# Designing a minibinder for an SCP-2 sterol transfer family protein

The target is an SCP-2 sterol transfer family protein from Actinomycetes.

Target sequence: MAAVPELFSPEWAEEVRAAVDRGPGEEARAGKLDSYWEWIARARASYSSSWALGVRDLAGRGPHYLRLGWKDGVCAEAAVVGPDDPLDATYVLAADLATWGALLGGEDPGRIVMYRGLRLEEGEVVRFFRAIYFFVESVAVIGRVPARVP

Starting binder sequence: MMEKIKEFVERYGKTLTYDQLWDLLWILHDEYQKAIEDDEFADDEEFAEYDELFDETLRLIGELFNKLLEENNQ

Predicted structure:
């Protein structure tokens, strides 16, 4: 049994990168119409941008961000960015640690994004919203990656 | 209902909060998707007018939202 990586560790970031690059599994896909996934696939195919998804305070250690880079629908870049480093991301979103715990515990990722548990803090909102369901489903994938909350 | 949303934003948008503008973006997106799925347009011209109205409304909300976002990050 492999050790569960700590939330916002480099090991977790790589597992997240690989998971979002693979996309939703068969069980997740069965819950929606094929047309929903076709829309997401079209949005993803040319998606070239970056997300910094953060926690405002990682158990007293200050803000930390998972930076994911997309190029033409491929997520080949991930890093953990600490409080002293530039984010260098097109879109910045952040949540409290409790919200990350809720996501990992199975809370509906659509509601977490819709009701601003994970809040957009930087980036042009109209362009962000054009791929909003791709983003929501990527957050869902992140929530299914095992992580230890410190 | 897209016209009513646009009129509301034109009248009250500058008084709306981040949360309210964010909620409007979701409402607008939902209304657009439902209209497309239901295919309630008589012809291509009616769809084009609706699409332009959606675009105009979306841009108006987005400009207000991004102004507040900049202010909150100061």
């Amino acid at each position: 049994m492999a050790a569960v990586p700590e939330l916002f560790s480099p090991e977790w970031a790589e597992e997240v990168r690989a998971a979002v690059d693979r996309g939703p599994g068969e069980e997740a896909r069965a819950g929606k119409l094929d047309s929903y996934w076709e829309w997401i696939a079209r949005a993803r195919a040319s998606y070239s941008s970056s997300w910094a998804l953060g926690v405002r305070d990682l158990a007293g250690r200050g803000p930390h961000y998972l930076r994911l880079g997309w190029k033409d629908g491929v997520c080949a870049e991930a890093a953990v960015v600490g409080p002293d480093d530039p984010l260098d991301a097109t879109y910045v979103l952040a949540a409290d640690l409790a919200t990350w715990g809720a996501l990992l515990g199975g809370e509906d990722p659509g509601r977490i994004v819709m009701y601003r548990g994970l809040r957009l803090e930087e980036g042009e909102v109209v362009r962000f919203f054009r791929a909003i369901y791709f983003f929501v489903e990527s957050v869902a994938v992140i929530g299914r990656v095992p992580a230890r909350v410190p | 209902m897209m016209e009513k949303i646009k009129e509301f934003v034109e009248r009250y948008g500058k008084t709306l909060t981040y949360d309210q503008l964010w909620d409007l973006l979701w409402i607008l997106h939902d209304e657009y998707q439902k209209a497309i799925e239901d295919d309630e347009f008589a012809d291509d011209e009616e769809f084009a007018e609706y699409d332009e109205l959606f675009d105009e409304t979306l841009r108006l909300i987005g400009e207000l939202f991004n102004k507040l976002l900049e202010e909150n990050n100061q």

All structures and outcomes here are computed predictions about the interface, not measurements.

## The binder's second and third helices

Binder Trp26 rests against target Val113, Met114, Phe129, Ile132 and Tyr133. What happens on mutating Trp26 to Phe?

The mutant comes out ahead in the prediction and becomes the reference, the design on which further mutations are made and judged. Phe26 keeps these contacts except Val113, and binder Glu37 gains hydrogen bonds to target Ser35 and Trp39. A smaller aromatic ring seems sufficient, though the gain may arise elsewhere.

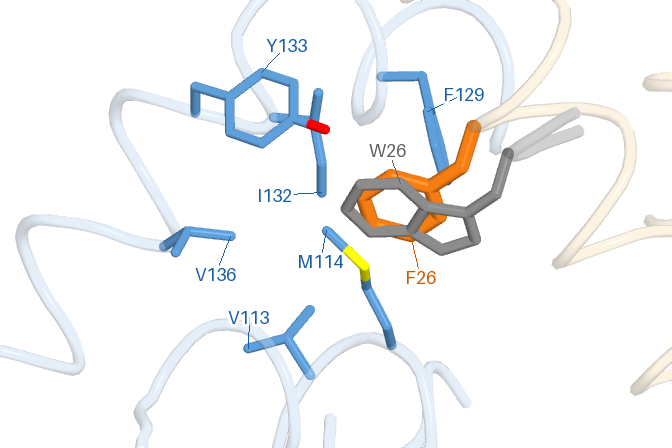
Trp26 to Phe, with the old side chain gray, the new one orange, and target residues including Met114, Phe129 and Ile132 blue. The close-ups each come from a single predicted structure, whose polar contacts are dashed; a bond that most other predictions lack is treated as absent in the text.

On the third helix, binder Phe65 touches target Val125. How does Phe65 to Met fare?

By the model, it is less likely to bind, so Phe65 stays. Methionine still reaches Val125, but binder Leu25 no longer does, and binder Tyr18 loses target Arg119 and its hydrogen bond to the Leu120 backbone. The rigid ring may support the surrounding packing.

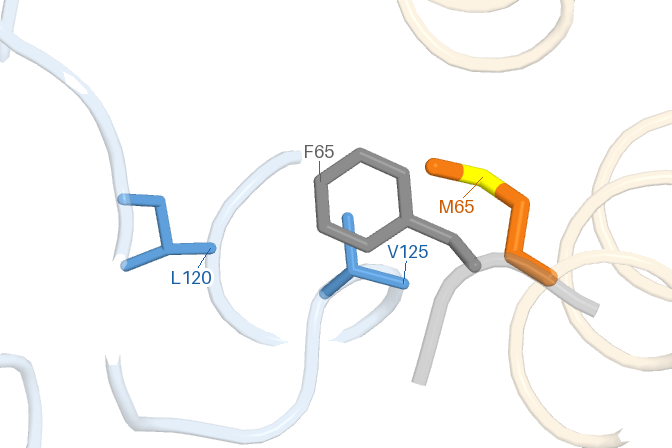
Phe65 to Met beside target Leu120 and Val125.

Binder Asp19 forms a salt bridge with target Arg119. What follows from Asp19 to Pro?

This mutant falls far behind in the prediction. Proline makes no lasting target contact, the binder shifts, and its Tyr18 and Leu25 lose contacts. Removing the negative charge probably matters, and proline may also disturb the helix.

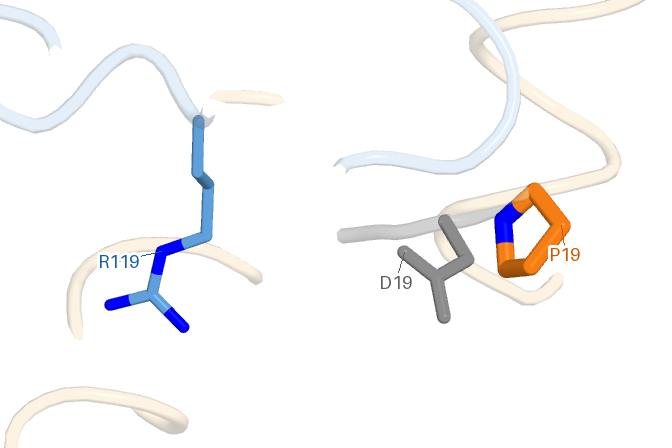
Asp19 to Pro beside target Arg119.

## Around target Phe129 and Tyr133

Binder His29 lies against target Phe129 and hydrogen-bonds to its backbone. What does His29 to Met do?

It makes the design more likely to bind, by the model, and joins Phe26 in the reference. Met29 gives up the hydrogen bond but touches target Trp39, Phe129, Ile132 and Tyr133, while binder Asp55 gains a salt bridge with target Arg130. A nonpolar side chain reaching across this largely aromatic surface probably suits it better.

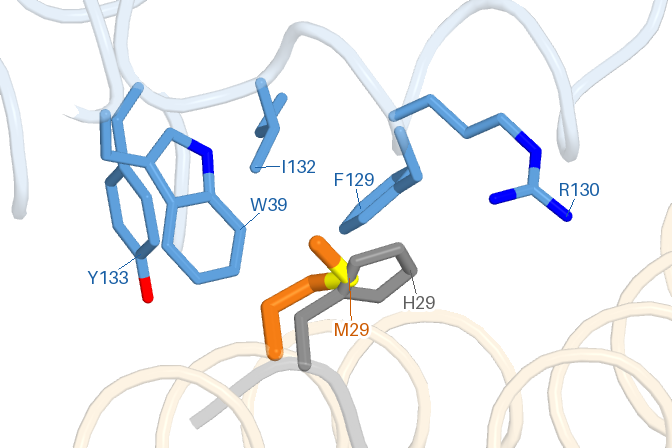
His29 to Met among target Trp39, Phe129, Ile132 and Tyr133.

Binder Asp30 only grazes target Tyr133. How does Asp30 to His compare?

The prediction is about level, and the reference keeps Asp30. Histidine also just brushes Tyr133, suggesting that neither side chain contributes much.

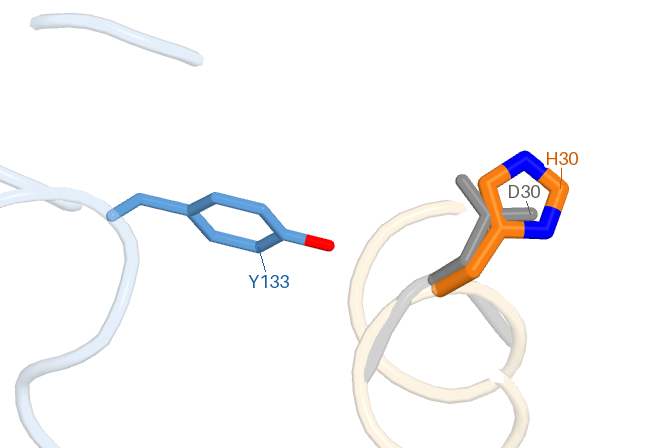
Asp30 to His near target Tyr133.

## The target stretch from Val113 to Val126

Binder Arg59 makes marginal contact with target Val126. What comes of reversing its charge, Arg59 to Glu?

The modelled likelihood of binding hardly moves, and Arg59 stays. Glutamate settles against Val126 but forms no salt bridge with nearby target Arg130, which may be why the reversal brings little.

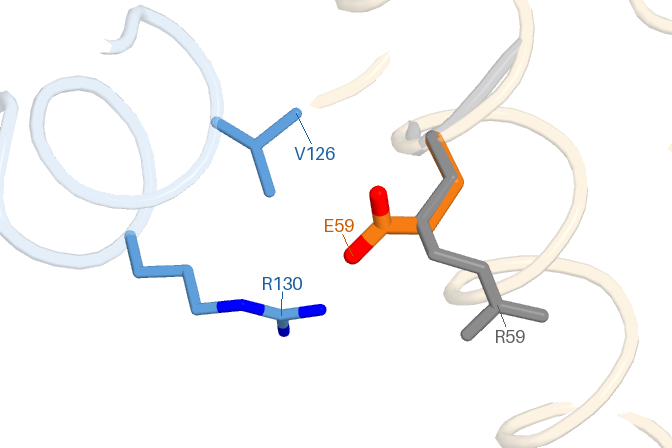
Arg59 to Glu near target Val126 and Arg130.

Binder Asn72 has no consistent contact with the target. What is the effect of Asn72 to Glu?

The mutant roughly ties with the reference in the prediction and is not kept. Glu72 skims target Arg119, and binder Leu69 picks up target Glu122. The opposite charges seem too loosely associated to matter.

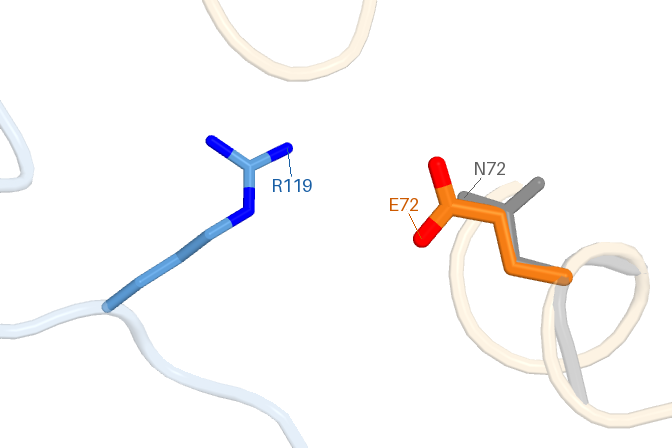
Asn72 to Glu near target Arg119.

Binder Trp22 hydrogen-bonds to the backbone of target Val113 and Met114 and nestles against Arg116, Leu120 and Phe129. How does Trp22 to Val turn out?

Binding becomes far less likely, by the model. Valine retains only Arg116 and Phe129, and binder Tyr18 and Leu25 also lose contacts. The likely reason is that valine has neither the indole ring's breadth nor its NH hydrogen-bond donor.

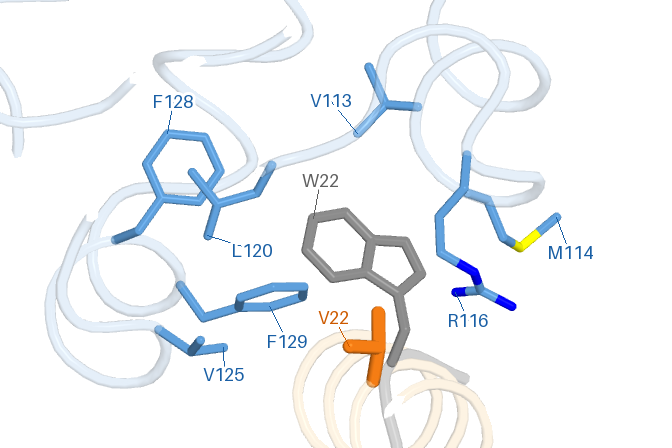
Trp22 to Val among target Val113, Met114, Arg116, Leu120 and Phe129.

## The target's aromatic patch and Arg130

Binder Gln33 leans on target Trp39. Where does Gln33 to Arg leave the design?

It ends up about even in the prediction, so Gln33 remains. Arginine touches target Tyr36, Trp39 and Tyr133, but binder Met29 loses Trp39. The added contacts may simply offset that loss.

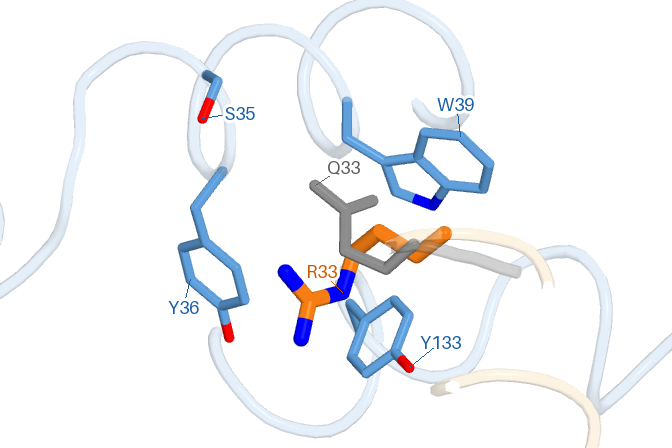
Gln33 to Arg beside target Tyr36, Trp39 and Tyr133.

Binder Phe26 now contacts target Val113, Met114, Phe129 and Ile132. With Met29 present, what does the reversal Phe26 to Trp do?

By the model, the mutant is about as likely to bind, and Phe26 stays. Tryptophan holds the same contacts and adds target Val136. Either ring appears to fit, so phenylalanine's earlier advantage may depend on its neighbours.

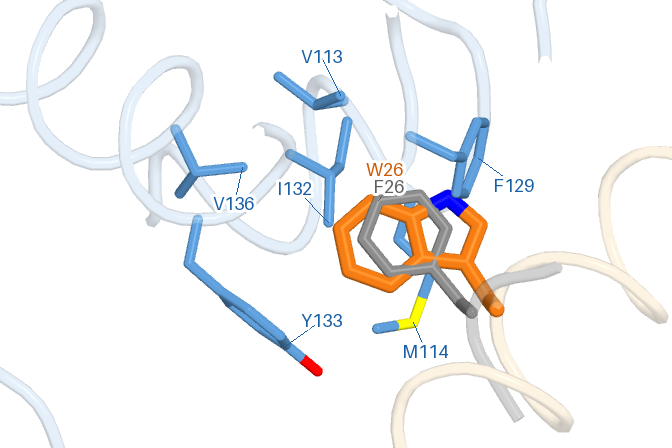
Phe26 to Trp among target Val113, Met114, Phe129, Ile132 and Val136.

Binder Asp55 pairs with target Arg130 in a salt bridge. What results from Asp55 to Lys?

The prediction puts this mutant far behind. Lysine finds no stable partner, and binder Leu58 also loses Arg130. Replacing an attraction with a like charge probably drives the arginine away.

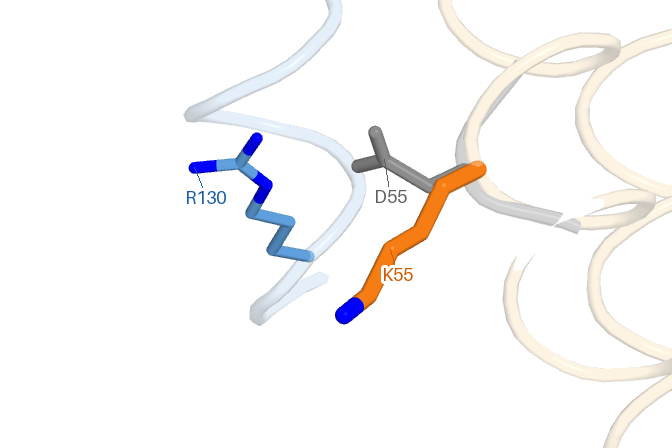
Asp55 to Lys near target Arg130.

Binder Met29 spans target Trp39, Phe129, Ile132 and Tyr133. How does Met29 to Ile perform?

Little changes in the predicted outcome, and Met29 is retained. Isoleucine touches only Phe129 and Tyr133, while binder Phe26 gains Tyr133 and loses target Val113. Nonpolar contact with those aromatic rings may be enough at position 29.

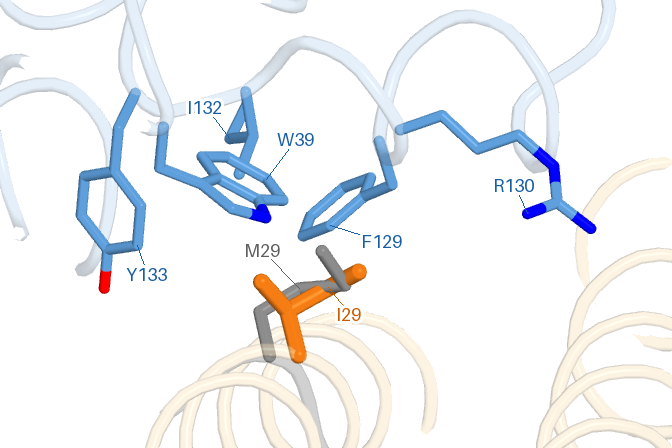
Met29 to Ile among target Trp39, Phe129, Ile132 and Tyr133.

Binder Leu25 sits against target Val125 and Phe129. What happens with Leu25 to Ala?

The model rates it much less likely to bind. Alanine keeps Phe129 but falls short of Val125, probably leaving a gap in the hydrophobic centre of the interface.

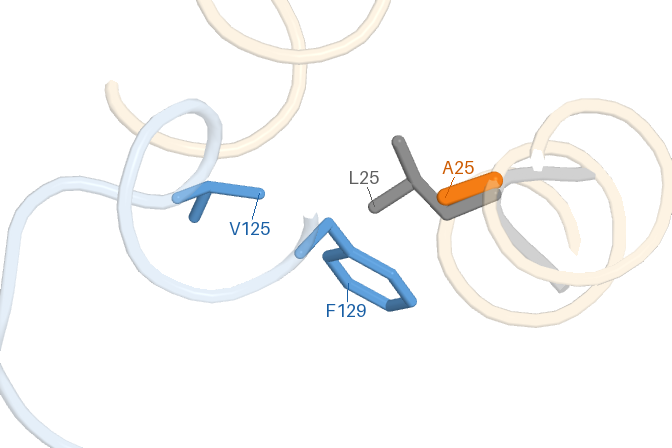
Leu25 to Ala beside target Val125 and Phe129.

## Along the binder's second helix

Binder Asp19 now lies against target Arg116 and forms salt bridges with both it and Arg119. What does Asp19 to Tyr bring?

It comes out far behind in the prediction. Tyrosine still touches Arg116, but the salt bridges vanish, as do hydrogen bonds from binder Tyr18 and Trp22 to the backbone of target Leu120 and Val113, respectively. Together with the proline mutant, this points to a need for negative charge here.

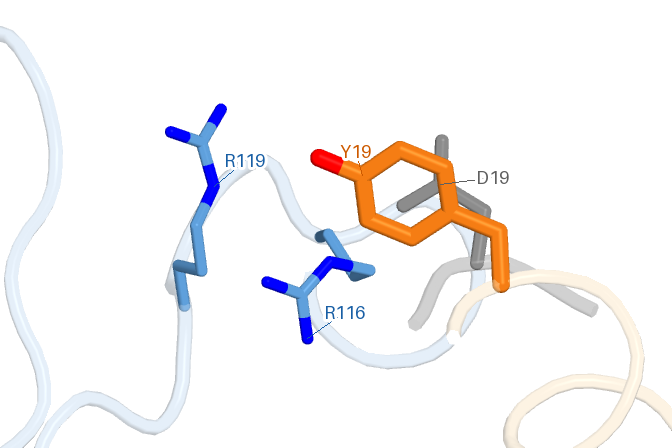
Asp19 to Tyr beside target Arg116 and Arg119.

Binder Met29 still covers target Trp39, Phe129, Ile132 and Tyr133. How does Met29 to Leu compare?

This mutant is less likely to bind, by the model. Leucine contacts only Phe129. Since methionine and isoleucine both reach Tyr133, shape seems to count as well as hydrophobicity.

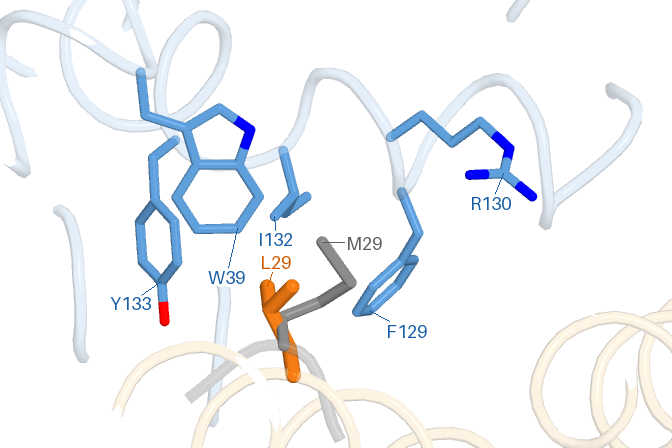
Met29 to Leu among target Trp39, Phe129, Ile132 and Tyr133.

Binder Trp22 meets target Arg116, Leu120 and Phe129, along with the backbone of Val113 and Met114. What is the result of Trp22 to Glu?

The design drops far behind in the prediction. Glutamate forms salt bridges with target Arg116 and Arg119, but tryptophan's packing and hydrogen bonds disappear, and binder Tyr18 loses its hold. Charge pairing apparently cannot replace the large ring.

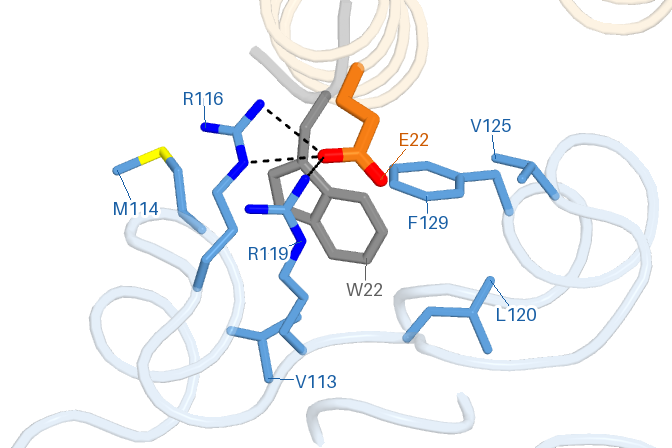
Trp22 to Glu among target Arg116, Arg119, Leu120 and Phe129.

## The edges and centre of the interface

Binder Glu37 hydrogen-bonds to target Ser35. What does Glu37 to Arg change?

Binding is about equally likely, by the model, and Glu37 stays. Arginine only brushes target Leu33 and Ser35, so this peripheral hydrogen bond seems dispensable.

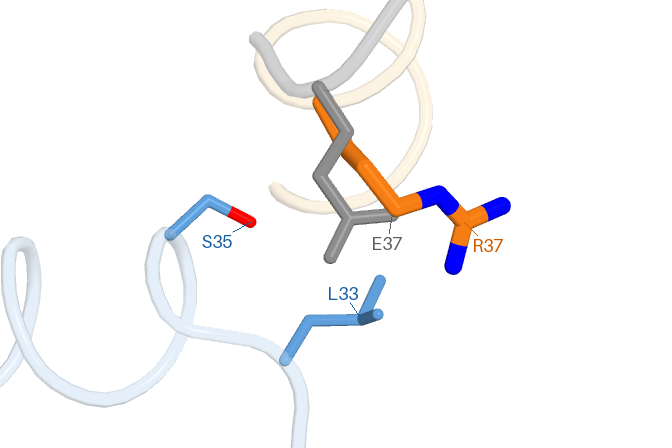
Glu37 to Arg near target Leu33 and Ser35.

Binder Asn73 lightly touches target Glu121. How does Asn73 to Met fare?

It comes out neither ahead nor behind in the prediction and is not adopted. Methionine's contact with Glu121 is just as faint, probably because this end of the helix lies at the fringe of the site.

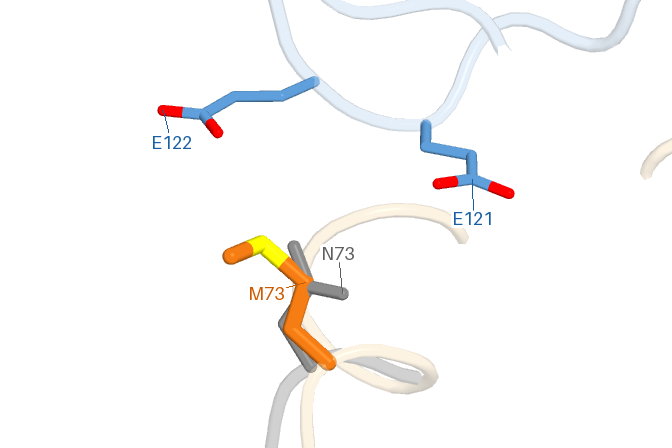
Asn73 to Met near target Glu121 and Glu122.

Binder Phe26 fits against target Val113, Met114, Phe129 and Ile132. What follows from Phe26 to Leu?

By the model, the mutant is far less likely to bind. Leucine keeps Met114 and Phe129 but loses Val113 and Ile132, and binder Met29 loses target Tyr133. Covering this patch seems to take a broad aromatic ring.

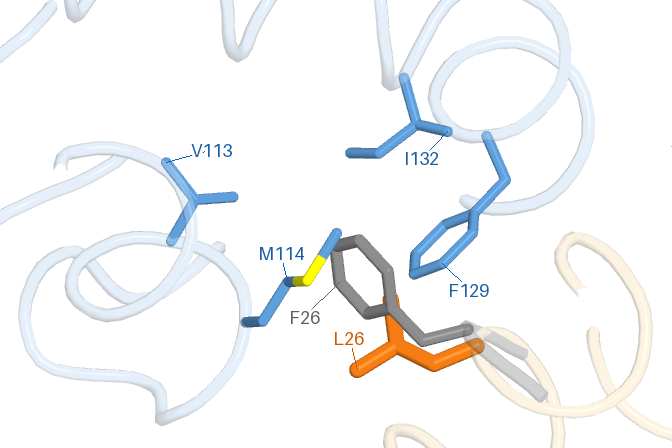
Phe26 to Leu among target Val113, Met114, Phe129 and Ile132.

## The whole interface

The best design carries Trp26 to Phe and His29 to Met. It comes out far ahead of the start in the prediction, and its interface is modelled with confidence.

Final binder sequence: MMEKIKEFVERYGKTLTYDQLWDLLFILMDEYQKAIEDDEFADDEEFAEYDELFDETLRLIGELFNKLLEENNQ

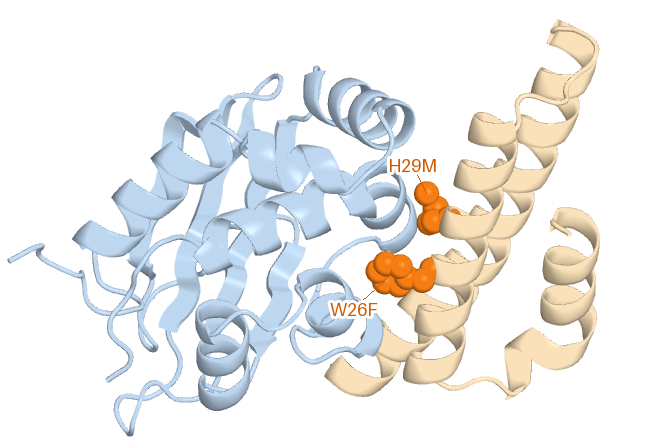
The final complex, with the target pale blue, the binder pale orange, and the side chains of binder Phe26 and Met29 as orange spheres.

The predictions favor a hydrophobic face on the binder's second helix, centred on target Phe129. It needs tryptophan at 22 for packing and backbone hydrogen bonds, a side chain long enough to reach target Val125 at 25, as leucine is, and an aromatic ring at 26. At 29, methionine or isoleucine reaches target Tyr133. On the third helix, phenylalanine is preferred to methionine at 65.

Around that face, the predictions favor acidic residues paired with the target's arginines: binder Asp19 with Arg116 and Arg119, and binder Asp55 with Arg130. Binder Tyr18, Asp23 and Asn66 also make polar contacts, though their importance is untested. The mutations tried at binder positions 30, 33, 37, 59, 72 and 73 make little difference.

By the model, the changes to avoid are removing the ring at 22 or 26, shortening Leu25, placing leucine at 29, and removing or reversing the negative charge at 19 or 55.